A minibinder against a diatom glutaredoxin domain-containing protein

The surface this binder covers is built from helices and loops, with two tryptophans, a methionine and several polar and basic side chains on offer. It belongs to a glutaredoxin domain-containing protein from Bacillariophycidae, and the binder is a 65-residue design with two helices.

Target sequence: MKQCFLLLTSLFFARGINGTEELVQKLSTGENPAKFIEQKIDSHDVMVFARSYGPHNRRAKDLLRRLSRALNVNVEFLDVDLLPGWDKSLLMTELQELTGQWSFPNIFIGKKHIGGNKELDQRHALGELEDMIKEASIGQEL

Starting binder: SPLSPEERERRRRILEIIADILALIMEILRILVAVVKDPKTRRRIVKLEKKAERAFEAVIDGLDQ

Modelled complex:
Amino acid sequence: MKQCFLLLTSLFFARGINGTEELVQKLSTGENPAKFIEQKIDSHDVMVFARSYGPHNRRAKDLLRRLSRALNVNVEFLDVDLLPGWDKSLLMTELQELTGQWSFPNIFIGKKHIGGNKELDQRHALGELEDMIKEASIGQEL
Amino acid sequence: SPLSPEERERRRRILEIIADILALIMEILRILVAVVKDPKTRRRIVKLEKKAERAFEAVIDGLDQ
């Protein structure tokens, strides 16, 4: 899929260099979706792109909010389904391109992609999750 | 009782393929909105993009289980 996406954008680029800049889809704020996602990941010890509903999103939010509070680390939850117009689908598509994951929650700890609720639960069951969150806060300070 | 692990994985792969296709369609339609000058045609393209977006959201809901 990613190669087909690149091919189609290349065909539009070949028609007009100036046109490709106008064709780049931006968030309603004017921001580039990829840059927005990177800035969110870089500025938070725990970053969760989520949806406002669903048991997996609620479960991951509850767990990560509790652990982040107990460990006094910076956490952010962004409900992409509450964003206006094309912003939600632009971010969902960009997250898939970055991670290979369409589903939500889409979880980053210490700038590393953890995956979704299943991967989060697995790390927690192995006793790894709290250490990962602690390391994220130390790494970002340095 | 509901789906076996193999059936769940096959369903997941199918939904991901559909999501990939719908994302491509939405991108093409959004590009067309940017380049089409006729307001009536642009409005029809926006309606098509919204239909694709609704289908996409339904697919993502199926993946979020």

At the outset, the binder gathers E16, A19, D20 and A23 from its first helix and F56, I60 and L63 from its second around target W102. Binder R30, V33 and E49 meet target W86, while binder E57, D61 and D64 form salt bridges with target R51.

All structures and binding effects here are computed, so however plausible, they remain unmeasured predictions. Each step makes one or more replacements in the baseline, the best design so far.

Step 1. The replacement under evaluation is L24→I, and the result is predicted to bind about as tightly as the baseline. Neither side chain holds a consistent contact with the target from this spot on the first helix, so moving the branch point probably matters little. L24 stays.

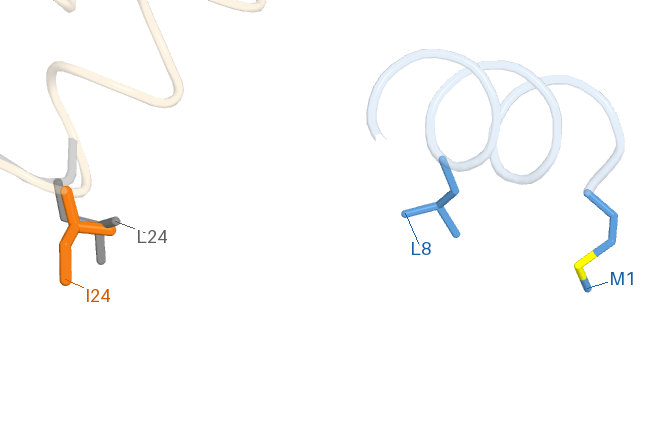
L24→I beside target M1 and L8, with the old side chain gray, the new one orange and target residues blue. The close-ups each come from a single predicted structure, whose polar contacts are dashed; the text follows the consensus of the predictions, so the two can differ.

Step 2. Modelling R30→Y with A34→M suggests far poorer binding. In the baseline's first helix, R30 lies against target W86 and L90 and hydrogen-bonds to S89, while A34 only grazes target L23. The variant cannot be placed reliably, so its contacts are unknown. A rigid ring may be a poor substitute for a flexible chain with a polar tip, but this step cannot separate the replacements. Both are dropped.

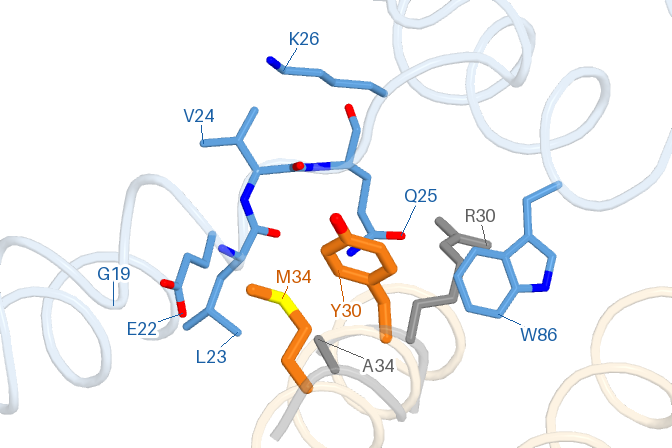
R30→Y and A34→M overlaid on the earlier design's pose, near target L23, Q25 and W86.

Step 3. The pair modelled here is A19→I and F56→E, and it appears to impair binding severely. Binder A19 and F56 reach target W102 from different helices, and F56 also rests on target M92. No dependable complex emerges. Burying a carboxylate among these nonpolar groups should be costly, and isoleucine may crowd the tryptophan, so either could be responsible. The baseline stands.

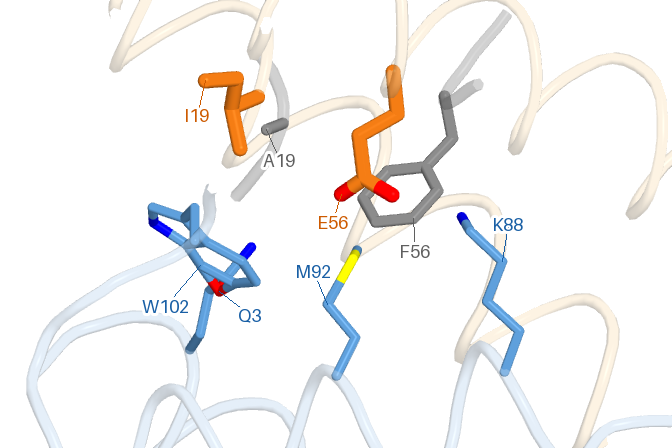
A19→I and F56→E with target K88, M92 and W102.

Step 4. For the variant with P39→D and I60→T, predicted binding shows a gain over the baseline. Both lie in the second helix, where position 39 has no lasting target contact before or after. I60 lies against target R51, W102 and F104, whereas T60 touches M92 and hydrogen-bonds to R51 through side chain and backbone. The binder's tail also adjusts, with D64 bonding to target N57 instead of H56 and Q65 pairing backbones with target N117, although binder E16 and E53 lose their contacts with W102 and S89. A small hydroxyl-bearing residue plausibly suits the arginine's surroundings, but its share is not isolated. Both replacements enter the baseline.

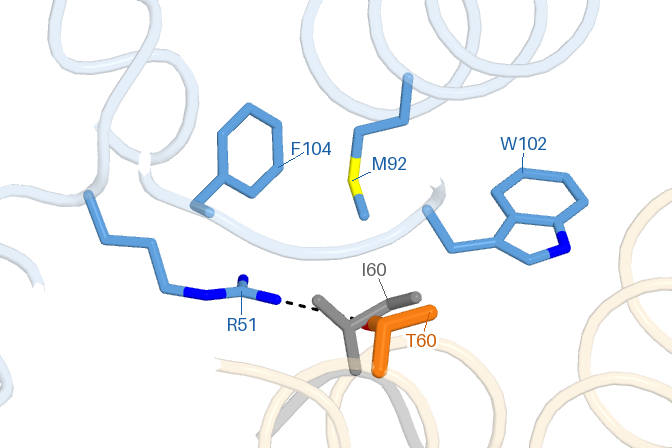
I60→T among target R51, M92, W102 and F104.

Step 5. The replacements under evaluation are D20→T and R30→K, and the resulting design is a tighter predicted binder than the baseline. T20 preserves the aspartate's hydrogen bond to target W102, so that bond apparently needs no charge. K30 keeps the arginine's contacts with target W86 and S89, and additionally leans on Q25 and bonds to it through its own backbone. Binder E53 recovers its hydrogen bond to S89. Either replacement could supply the benefit, and both are carried forward.

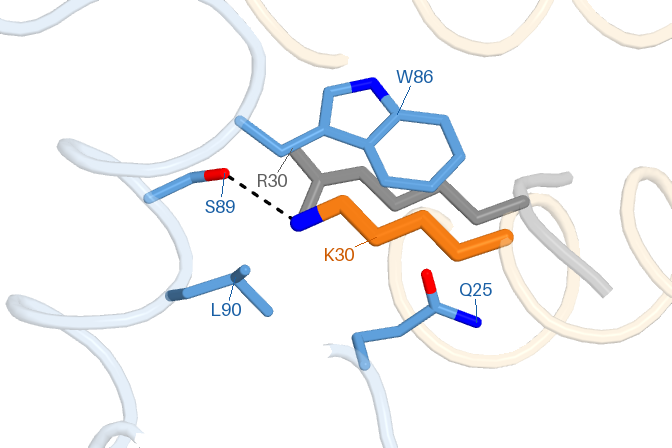
R30→K with target Q25, W86, S89 and L90.

Step 6. Modelling A34→M alone suggests essentially unchanged binding. Alanine skims target L23 and Q25, and methionine merely skims E22 and Q25, so the extra length finds little to hold. This tolerance points to R30→Y as the likelier problem in step 2, although the baseline has since changed. A34 is retained.

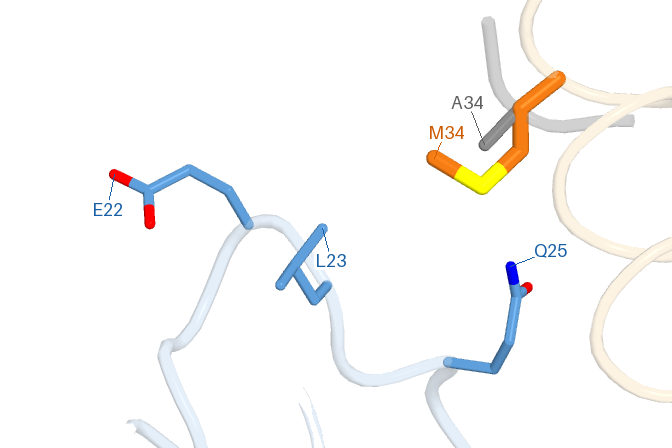
A34→M near target E22, L23 and Q25.

Step 7. Here the model carries E53→H and D61→M, which together appear to weaken binding greatly. On the second helix, H53 rests against target K88 and S89 without the glutamate's hydrogen bond to S89. M61 still touches target R51 and Y53 but gives up the salt bridge to one and the hydrogen bond to the other. Binder E57 picks up a bond to Y53, while K30 loses its bond to target Q25. Simple packing seems a poor exchange for these polar interactions, and the pair is discarded.

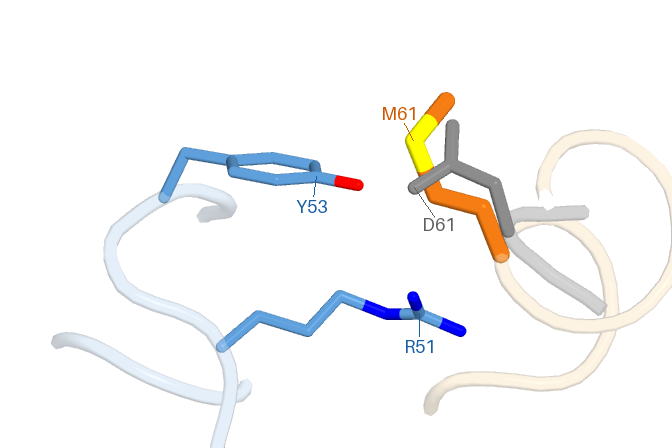
D61→M beside target R51 and Y53.

Step 8. For E49→W with E53→Q, the computed result is a large loss of binding relative to the baseline. Binder E49 lies along target W86 and hydrogen-bonds to it, and E53, a turn further on, bonds to target S89. The variant has no trustworthy placement to inspect. The added bulk, or the removal of negative charge near target K88, might explain the loss. Both glutamates stay.

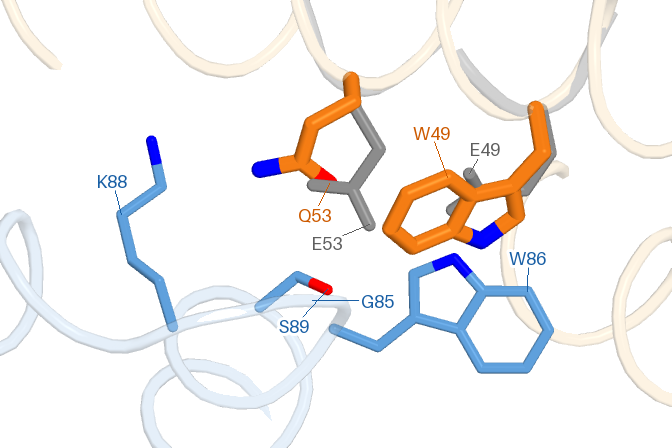
E49→W and E53→Q superimposed on the earlier design's pose, with target W86, K88 and S89.

Step 9. With E57→L and D64→N under evaluation, the design is expected to be a much looser binder than the baseline. E57, by now paired with target K88, trades that salt bridge for leucine packing against K88 and M92 and a backbone bond to R51. In the binder's tail, N64 keeps the hydrogen bond to the backbone of target F104 and engages H56, but loses the R51 salt bridge and the N57 bond. Neighbouring Q65 lets go of target N117. Since asparagine is nearly the shape of aspartate, the missing charge is a reasonable suspect, though leucine may contribute. Neither is kept.

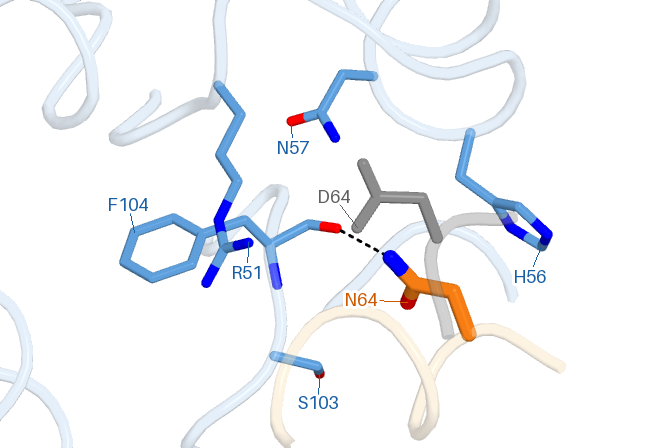
D64→N with target R51, H56, N57 and F104.

Step 10. The calculation for A19→R with L63→A suggests much poorer binding. Both original residues touch target W102, and the variant's position on the target is too uncertain to read. Arginine may be too large for the alanine's place, while shortening the leucine would remove nonpolar cover from the ring. The baseline is unchanged.

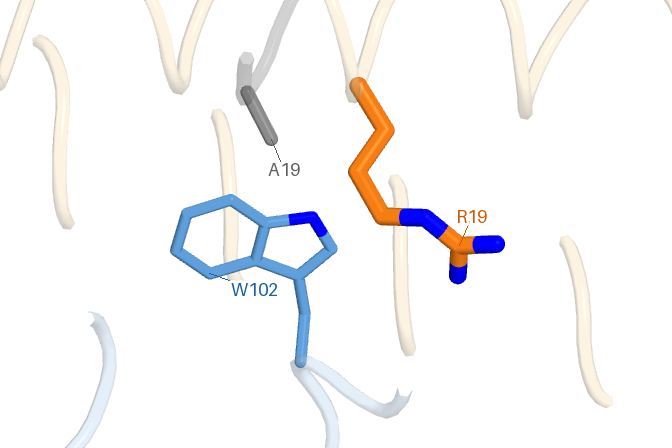
A19→R next to target W102.

Step 11. The replacement modelled is V35→T, and it appears to impair binding. V35, on the first helix, sits against target L23. Threonine makes no persistent contact, and the bond from binder K30 to target Q25 also disappears. The two side chains are similar in shape, so the likely cost is a hydroxyl where the leucine favors a methyl. V35 remains.

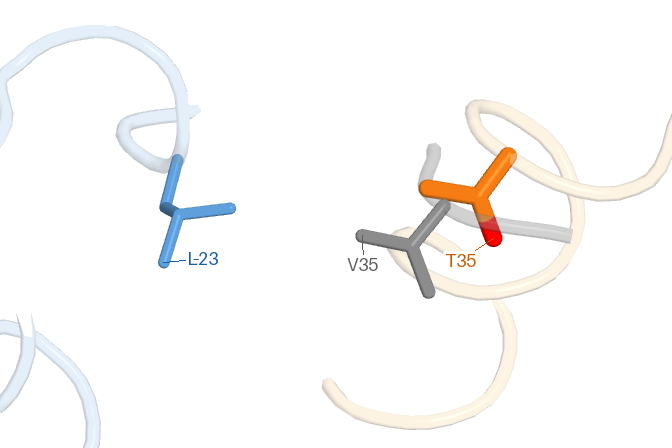
V35→T next to target L23.

Step 12. For V33→I, predicted binding comes out roughly level with the baseline. Either side chain reaches target W86 from the first helix, and the extra carbon brings no evident advantage. The bond from binder K30 to target Q25 is lost here too, which argues that its loss alone does not explain step 11. V33 is kept.

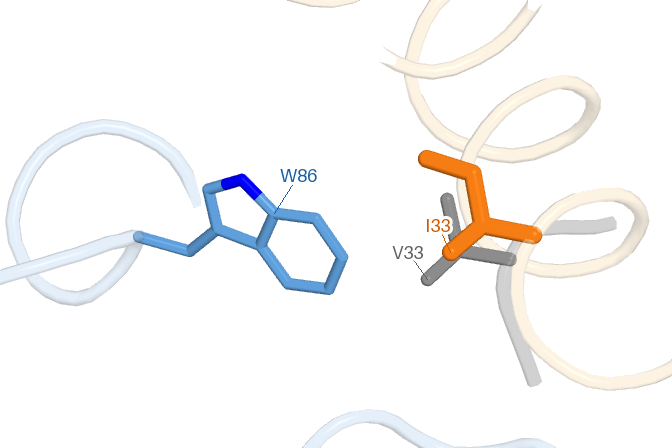
V33→I beside target W86.

Step 13. The replacement under evaluation is D64→F, and it gives a far looser predicted binder. The aspartate lies against target R51 and F104, forming a salt bridge with R51 and hydrogen bonds to N57 and the F104 backbone. The variant yields no reliable binding mode, but a phenyl ring could supply none of this polar chemistry. As a single replacement, it ties the loss to position 64 and strengthens the suspicion from step 9. D64 stays.

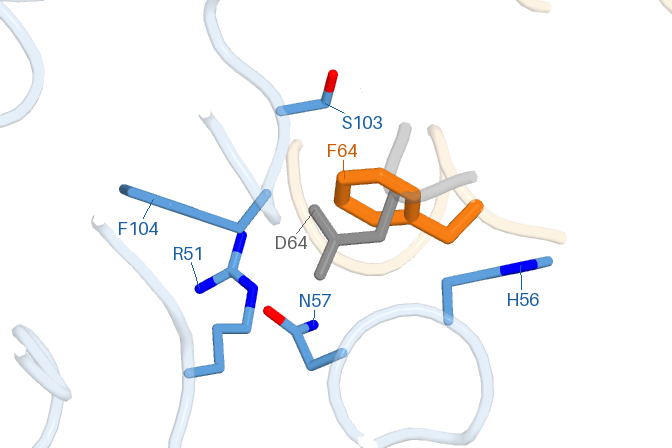
D64→F overlaid on the earlier design's pose, among target R51, H56, N57 and F104.

Step 14. Modelling K30→R with E49→Y suggests poorer binding. R30 still touches target W86 but leaves Q25 and S89 for V24 and L90. Y49 also stays against W86, while its hydrogen bond goes to S89 instead. The whole binder shifts, gaining some contacts but breaking the bonds from its E53 to target S89 and its D61 to target Y53. That displacement may be the real cost, and the pair is not adopted.

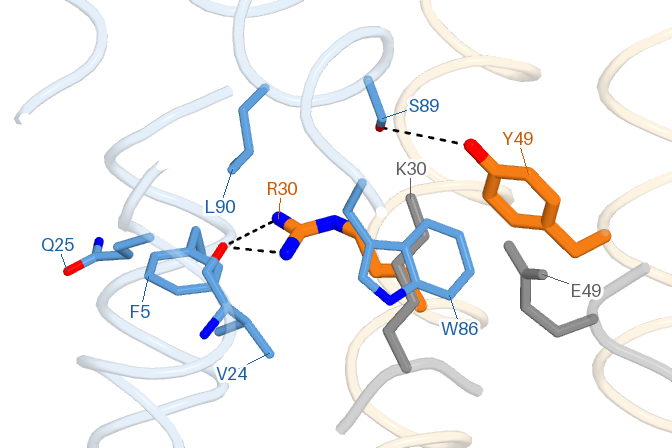
K30→R and E49→Y with target V24, Q25, W86, S89 and L90.

Step 15. The replacement modelled here is E57→F, and it appears to enhance binding. The salt bridge to target K88 gives way to a ring spread across K88, S89 and M92, and binder E53 settles against S89. An exposed salt bridge often earns little in water, whereas phenylalanine can cover both the methionine and the lysine's hydrocarbon stem. The charge at 57 thus looks dispensable, and F57 joins the baseline.

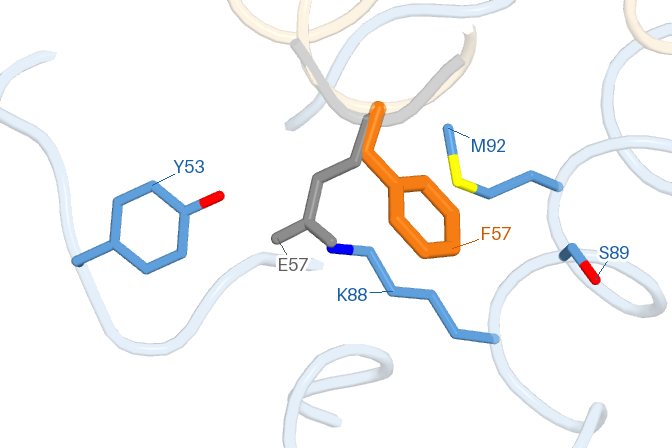
E57→F among target Y53, K88, S89 and M92.

Step 16. When K30→R and E49→Y are examined with F57 present, the result is a large predicted loss of binding relative to the baseline. R30 again abandons target Q25 and S89 and bonds to the V24 backbone, while Y49 bonds to S89 instead of W86. The binder shifts once more, and its E53 and F57 both lose contact with S89. New packing along the first helix apparently cannot compensate, so K30 and E49 remain.

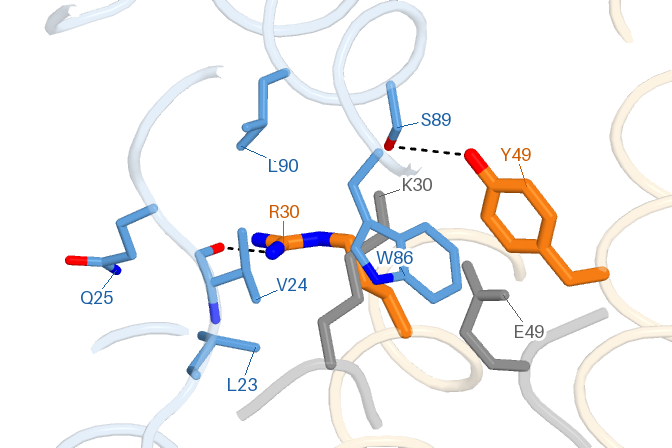
K30→R and E49→Y with target L23, V24, Q25, W86 and S89.

Step 17. The pair under evaluation is E53→Y and F57→I, and the design is predicted to bind far more loosely than the baseline. Y53 lies against target W86, K88 and S89 but lacks the hydrogen bond to S89, and I57 reaches only M92. Binder K30 also loses its bond to S89, E49 its bond to W86, and V33 its packing with W86. The tyrosine may disrupt this cluster while isoleucine covers less surface, but their effects cannot be separated. Both are dropped.

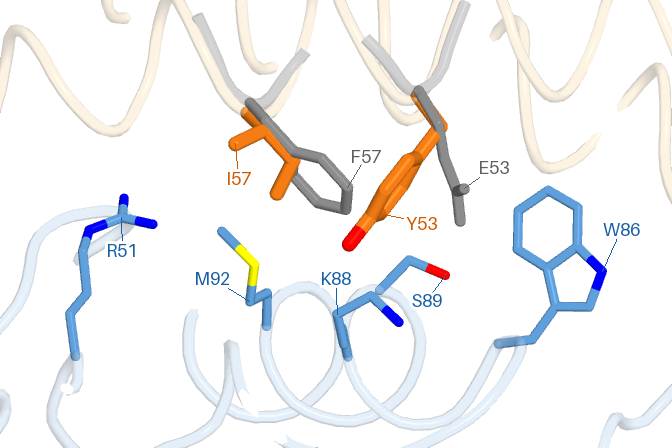
E53→Y and F57→I with target W86, K88, S89 and M92.

The best design overall is the one from step 15. It carries D20→T, R30→K, P39→D, E57→F and I60→T, has a confidently modelled interface, and is predicted to bind far better than the starting binder.

Final binder: SPLSPEERERRRRILEIIATILALIMEILKILVAVVKDDKTRRRIVKLEKKAERAFFAVTDGLDQ

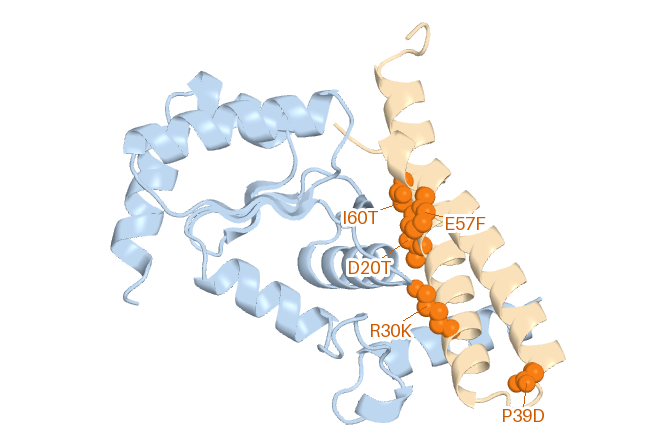
The whole final complex, with the target pale blue, the binder pale orange and the side chains that differ from the start as orange spheres.

Around target W102, the predictions favor small binder residues at 19 and 23, a hydrogen-bonding residue such as threonine at 20, and hydrophobic cover from F56 and L63. Around target W86 and S89, they favor lysine at 30, valine or isoleucine at 33 and glutamates at 49 and 53, with nonpolar V35 nearby against target L23. Target K88 and M92 suit a phenylalanine at binder position 57, while the region around target R51 suits the polar set of T60, D61 and D64.

The preferences for V35, F57 and D64 rest on single replacements, and most of the others on paired replacements or contacts alone. On that evidence, the predictions argue against adding charge or bulk among the nonpolar residues around target W102, crowding W86 and S89 with aromatic residues at binder positions 30, 49 or 53, and removing the carboxylates that meet target R51.